Biochemist: The target is nitrogen regulatory protein P-II: MNEEPNVLITAFIKPNMEGHVVKALHDLPEFPGFTIDRIRGQGRGRGAGGQFHATEYNFSYQEHLQMQIVCREAISGEICSRIARAAWTGSKGDGIIFTQVVKNFLRIRTDGKQGGAPE

The starting binder is a nanobody: QVQLVESGGGLVQPGGSLRLSCAASGFTLSDYVMGWFRQDPGKEREFVAALNADPGNAAYADSVKGRFTISRDNAKNTLYLQMNNPKPEDTAVYYCARIEPYRGSSLVEAADYWGQGTQVTVSS

The predicted pose of the binder on its target:
Amino acid sequence: MNEEPNVLITAFIKPNMEGHVVKALHDLPEFPGFTIDRIRGQGRGRGAGGQFHATEYNFSYQEHLQMQIVCREAISGEICSRIARAAWTGSKGDGIIFTQVVKNFLRIRTDGKQGGAPE
Amino acid sequence: QVQLVESGGGLVQPGGSLRLSCAASGFTLSDYVMGWFRQDPGKEREFVAALNADPGNAAYADSVKGRFTISRDNAKNTLYLQMNNPKPEDTAVYYCARIEPYRGSSLVEAADYWGQGTQVTVSS
Repeated sequence: MNEEPNVLITAFIKPNMEGHVVKALHDLPEFPGFTIDRIRGQGRGRGAGGQFHATEYNFSYQEHLQMQIVCREAISGEICSRIARAAWTGSKGDGIIFTQVVKNFLRIRTDGKQGGAPE
Repeated sequence: QVQLVESGGGLVQPGGSLRLSCAASGFTLSDYVMGWFRQDPGKEREFVAALNADPGNAAYADSVKGRFTISRDNAKNTLYLQMNNPKPEDTAVYYCARIEPYRGSSLVEAADYWGQGTQVTVSS
């Protein structure tokens, strides 16, 4: 085994915590970069007594930011720790972080020869 | 070295006030979630309050909401717990802790460094 796997980190965070999370990640000496997407979702079981209130107006969606980072496994723990610290408010809806193994990784700009790795 | 040193404990009467301090060294306090915990004799440590880098993001145990306030002074690298209107059941050793939320599912499990504790006694 000559290389450790690449990891995809996915974090759902509150939008108002974006600046704190981005700052915490930029303080890393060799940060691989990230992508952010605005996501919306609807929770299960809303309304008084657990009943679903389908009325004449539209349902509300909860906004979060989806942040994704591809990195080597060796630094993924530190990245996850920084996101968790920066995104924490102590209230419901602080979000989640999870990781997945990345089977293959290719930088599109390179010609496919050796020397490429996630930055 | 990471160190947390609590001070400011002592005897207080119900309806009075007391302010606990936690001087941090070896790290920048505002980069972490910081917390106050307390322990009654013969019982497990319990969460009291926590604060992150954003001053508006404090969390409190239900038993202290509205009476205790957590805060920090970044220039002094010091965390505070203002205890107003204390009750006899608030009698405990109070601990300052640095919290790493990714370490565990509860704030106690997530704490990676603890202070020595400071005794608070509320007379009945």

Where do they meet?

Structural biologist: At a helical surface and an adjoining loop, around the target's Arg85 and Trp88. The binder's Val33, Ala50, Asn52 and Pro101 surround Trp88, while its Asp31, Tyr32, Glu100 and Pro101 meet Arg85. Numbering runs sequentially along each chain, without an antibody scheme. Every structure and binding outcome here is computed rather than measured.

Biochemist: In the first trial, which way does V33A shift affinity?

Structural biologist: Sharply downward, by prediction. The binder's Val33, in CDR1, rests against target Trp88, and with alanine there is no reliable docking arrangement. Removing two methyl groups probably takes away nonpolar support for the indole ring. The starting design remains the reference, the best so far, on which each change is made.

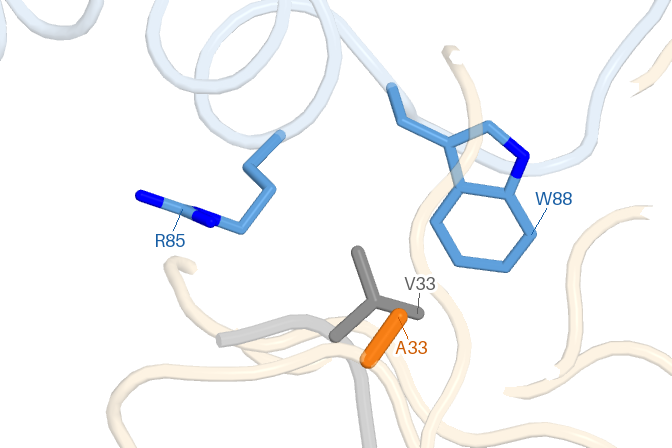
V33A beside target Arg85 and Trp88, with the old side chain gray, the new one orange and target residues blue. These views use one predicted model apiece and draw its polar contacts as dashes; the discussion ignores those that don't recur across predictions.

Biochemist: Is the Y32A variant a stronger binder?

Structural biologist: No, it is predicted to be weaker. The binder's Tyr32 lies against target Arg85, which alanine hardly reaches. An aromatic ring offers arginine a broad face to lean on, and a methyl group is presumably too small to replace it.

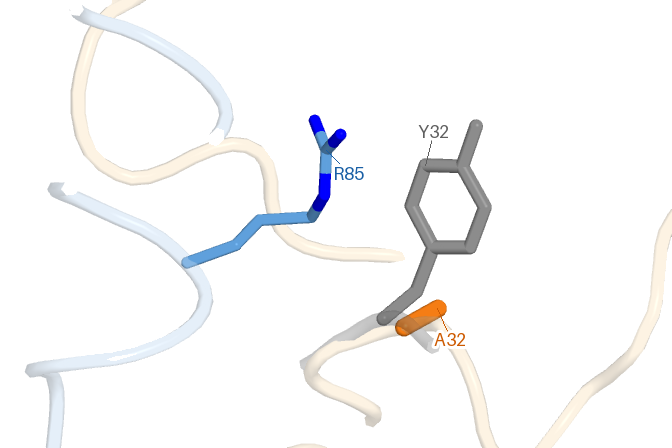
Y32A beside target Arg85.

Biochemist: If A50L+P101R+Y102F were made, would it lose grip?

Structural biologist: Yes, its modelled grip loosens greatly, leaving no dependable pose. In the reference, binder Ala50 meets target Trp88. In CDR3, Pro101 sits against target Ala84, Arg85 and Trp88, and Tyr102 against target Cys80 and Ser81. Leucine may crowd the tryptophan, and the new arginine may repel Arg85, but their effects cannot be separated.

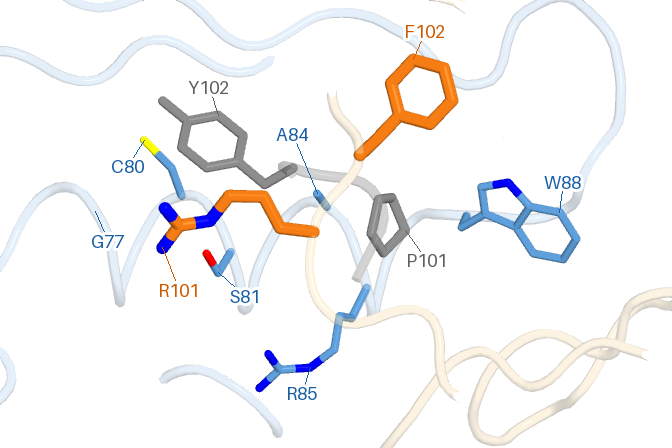
Y102F and P101R, overlaid on the reference pose, near target Cys80, Ser81, Ala84, Arg85 and Trp88.

Biochemist: Where does A50V+N52V+A58R send affinity?

Structural biologist: Far downward, the prediction says, and the binder cannot be placed with confidence. Its Asn52, in CDR2, both touches target Trp88 and hydrogen-bonds to that residue's backbone. A valine side chain cannot make that bond. This may contribute, though binder position 50 also grows, and position 58, which has no steady target contact in the reference, gains a charge.

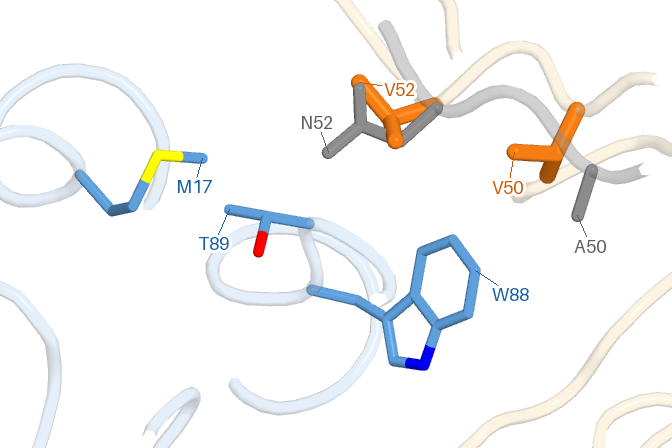
N52V and A50V near target Met17, Trp88 and Thr89.

Biochemist: Does Y32T+L51E+N52L make a stronger binder?

Structural biologist: No, a much weaker one is expected, with no trustworthy pose. The binder gives up the ring facing target Arg85 and the amide bonding to target Trp88, while its Leu51, which only grazes that tryptophan, becomes acidic. Any of these could matter.

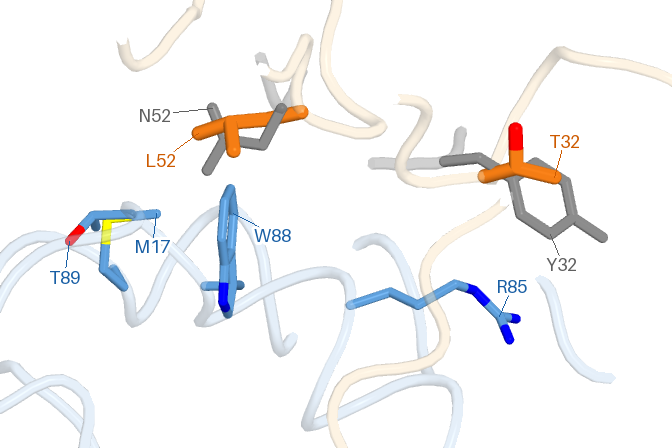
N52L and Y32T near target Met17, Arg85, Trp88 and Thr89.

Biochemist: Would Y32Q loosen the grip?

Structural biologist: Yes, the predicted grip loosens. Like alanine, glutamine at binder position 32 only brushes target Arg85. A long, flexible polar side chain seems a poor substitute for the flat tyrosine ring.

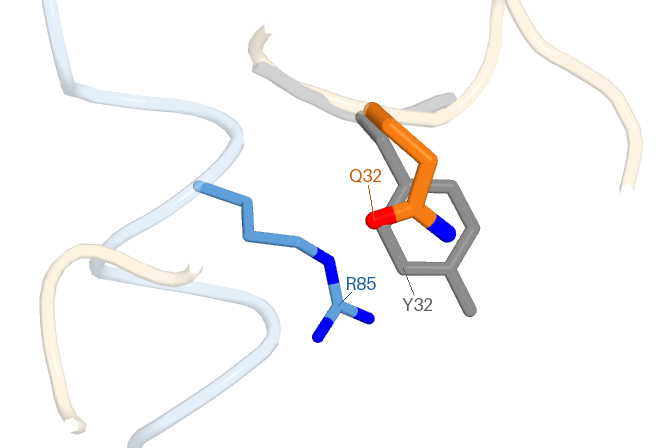
Y32Q beside target Arg85.

Biochemist: In which direction does P101M move affinity?

Structural biologist: Steeply downward in the computation, with no settled pose. The binder's Pro101 fits against target Ala84, Arg85 and Trp88 while restricting its own backbone. Methionine is also nonpolar, so I infer that proline's compact shape or its stiffening of CDR3 is what counts.

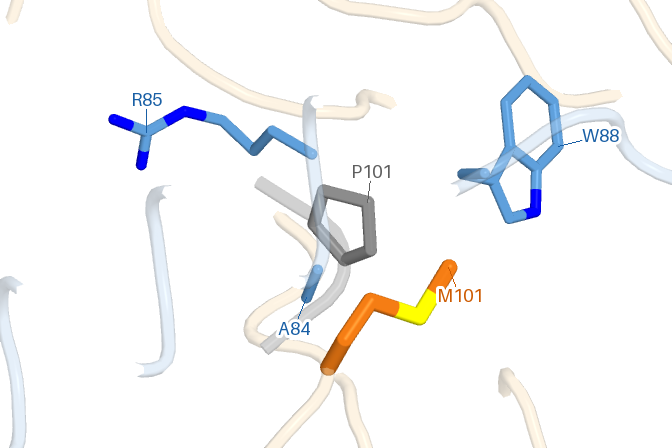
P101M beside target Ala84, Arg85 and Trp88.

Biochemist: Is E100D a stronger binder?

Structural biologist: Yes, it is predicted to be stronger, and it becomes the reference. The binder's Glu100 forms a salt bridge with target Arg85. Aspartate, one methylene shorter, loses that bridge but stays against the arginine and hydrogen-bonds to target Ser81. The shorter reach may suit this helix better. Contact with target His20 also passes from binder Asp54 to Pro55, but that happens with Y32A too, so it is unlikely to explain the gain alone.

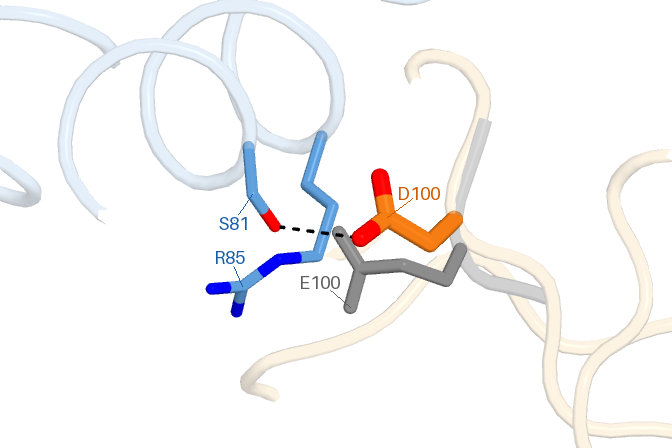
E100D beside target Ser81 and Arg85.

Biochemist: Would adding V33P+D54H+P101F cost it grip?

Structural biologist: Yes, a great deal by prediction, and no convincing pose emerges. The binder's Val33 and Pro101 both border target Trp88, and each has already proved sensitive to a different substitution. They are likelier causes than binder Asp54, which only skims target His20 and Lys23, though this trial isolates none of them.

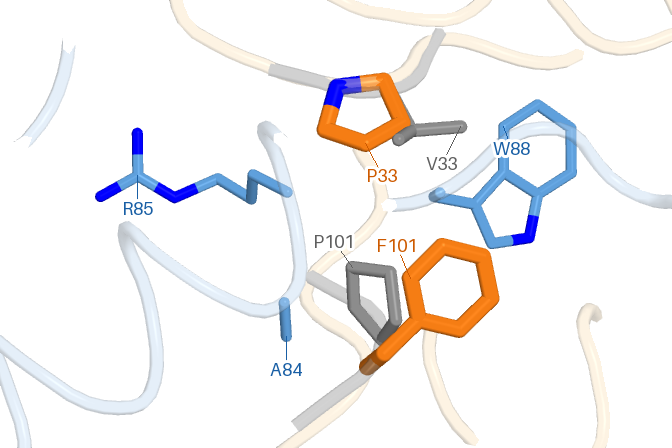
P101F and V33P, overlaid on the reference pose, near target Ala84, Arg85 and Trp88.

Biochemist: Which way does A53V shift affinity?

Structural biologist: Downward; predicted affinity drops. The binder's Ala53 lightly touches target Arg85, and valine adds only glancing contact with target His20 and Ala86. Meanwhile binder Asp54 takes over from Pro55 against His20 and hydrogen-bonds to it. These contacts do not clearly explain the loss.

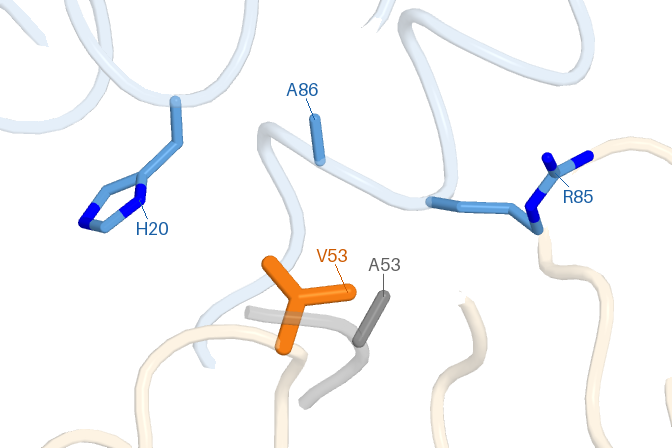
A53V near target His20, Arg85 and Ala86.

Biochemist: Does A50N bind more strongly?

Structural biologist: No, its computed binding is weaker. Binder residue 50 lies against target Trp88 either way. Asparagine probably fits less comfortably, bringing extra bulk and an amide that needs hydrogen-bond partners up against a largely nonpolar ring.

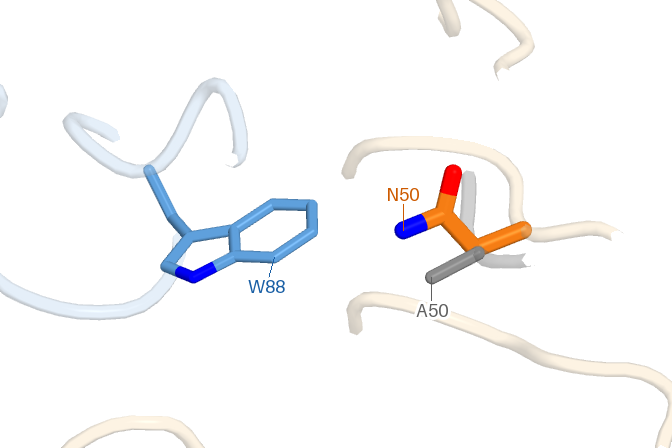
A50N beside target Trp88.

Biochemist: If A50I were made, would it lose grip?

Structural biologist: Yes, its expected grip loosens severely. Where binder Ala50 sits against target Trp88, isoleucine yields no reliable pose. Since polar and nonpolar replacements both fare worse, limited space is the likely problem, especially for a side chain that branches near the backbone.

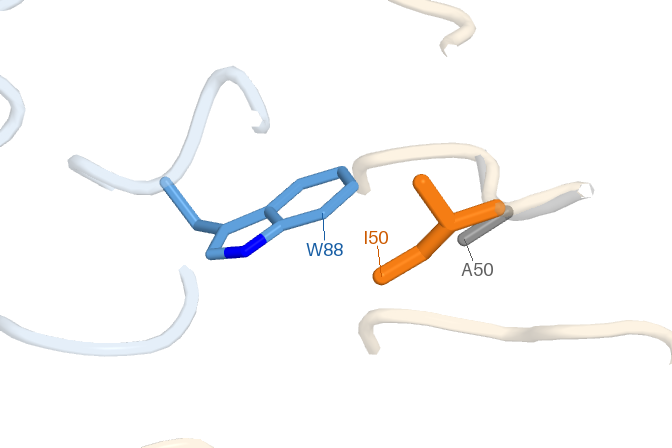
A50I, overlaid on the reference pose, beside target Trp88.

Biochemist: What does Y32W+L51M+N52L do to affinity?

Structural biologist: Predicted affinity falls a long way. The binder's Trp32 still lies against target Arg85, while Met51 loses leucine's faint touch on target Trp88. Binder Leu52 contacts target Trp88 and Thr89 but lacks asparagine's hydrogen bond to the backbone. I suspect packing cannot replace that bond, although the other changes may share responsibility.

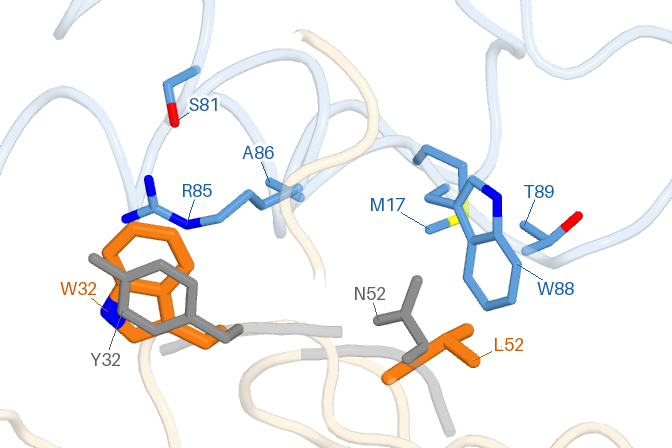
N52L and Y32W near target residues including Arg85, Trp88 and Thr89.

Biochemist: Is A53V+D54G+P55S a stronger binder?

Structural biologist: Yes, it is predicted to be much stronger, and it becomes the reference, retaining E100D. The changed residues do little directly: Val53 has no steady contact, Gly54 grazes target His20, and Ser55 rests on that histidine in proline's place. However, binder Asn52 now hydrogen-bonds to the backbone of target Arg85 and Ala86 as well as Trp88, and binder Val33 gains contact with Arg85. Adding glycine and removing proline may let CDR2 settle into a better shape. A53V alone is unfavorable, so the credit stays with the combination.

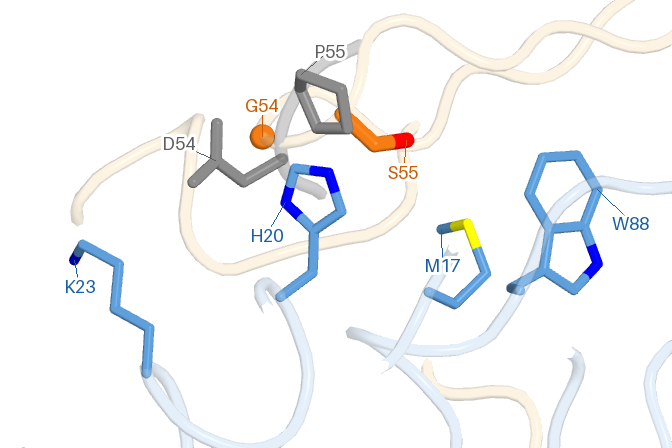
P55S and D54G near target Met17, His20, Lys23 and Trp88.

Biochemist: Would N52I+S55Y+P101T loosen its grip?

Structural biologist: Yes, drastically in the model, with no credible pose. Isoleucine cannot supply binder Asn52's bonds to the target backbone, tyrosine adds bulk near target His20, and threonine replaces the proline ring beside target Ala84, Arg85 and Trp88. Their separate costs are unknown.

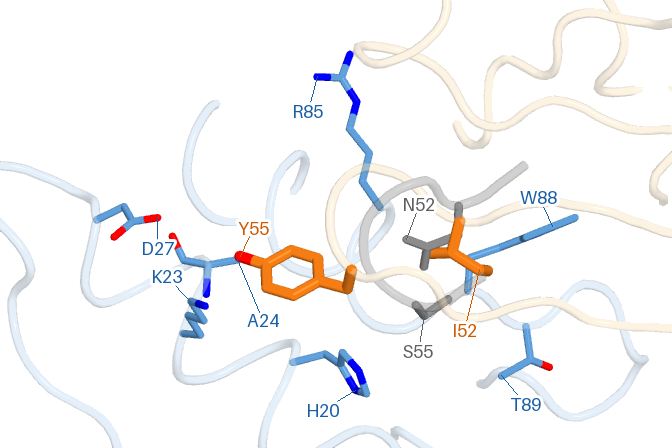
N52I and S55Y near target residues including His20, Arg85 and Trp88.

Biochemist: In which direction does L51Y+P101S+Y102S take affinity?

Structural biologist: Strongly downward, as computed. Binder residue 51 remains at the fringe of target Trp88. In CDR3, Ser101 only brushes target Ala84 and Ser102 only brushes target Ser81, whereas proline and tyrosine sit closely along that helix. Two small polar side chains probably cover too little of it.

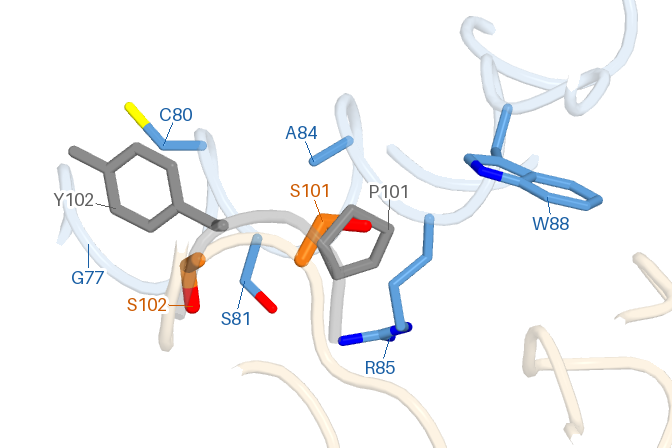
Y102S and P101S near target Cys80, Ser81, Ala84, Arg85 and Trp88.

Biochemist: Is L107V a stronger binder?

Structural biologist: No, it is predicted to bind about as well, so the reference keeps leucine. The binder's Leu107, in CDR3, reaches target Trp88, while the shorter valine makes no steady target contact. That particular contact apparently contributes little.

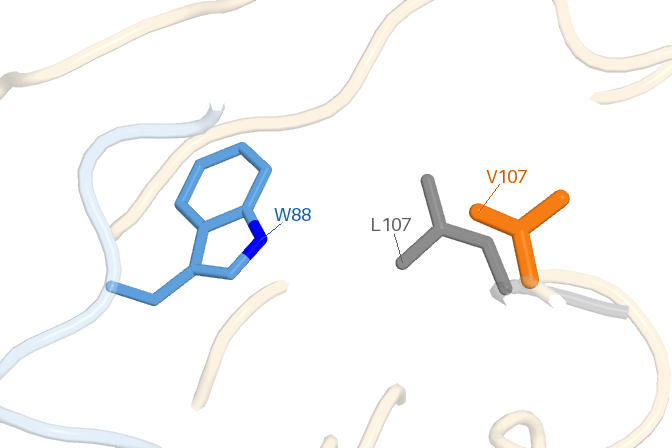
L107V beside target Trp88.

Biochemist: Which design is best overall?

Structural biologist: The one carrying A53V+D54G+P55S+E100D, with a confidently modelled interface and far better predicted binding than the start. Its sequence is: QVQLVESGGGLVQPGGSLRLSCAASGFTLSDYVMGWFRQDPGKEREFVAALNVGSGNAAYADSVKGRFTISRDNAKNTLYLQMNNPKPEDTAVYYCARIDPYRGSSLVEAADYWGQGTQVTVSS

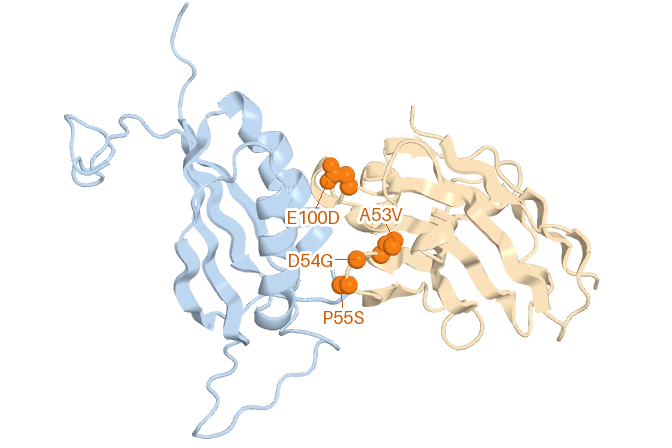
The whole final complex, with the target pale blue, the binder pale orange and the side chains that differ from the start as orange spheres.

Biochemist: So what does this target want from a binder?

Structural biologist: The predictions favor a close fit around target Trp88 and Arg85. On the binder, that means valine at 33, a small alanine at 50, proline at 101, and asparagine at 52 to bond with the target backbone. They favor tyrosine at 32 against target Arg85 and a short aspartate at 100 toward target Ser81. The Val53, Gly54 and Ser55 set is best kept together, and Tyr102 appears useful over target Cys80 and Ser81, though it is never changed alone.

They disfavor enlarging binder position 50, trimming Val33, removing the ring at 32 or replacing Pro101. Every variant that swaps Asn52 for a nonpolar residue also fares far worse, always alongside other changes, so the safer predicted choice is to keep that amide and adjust the loop beside it.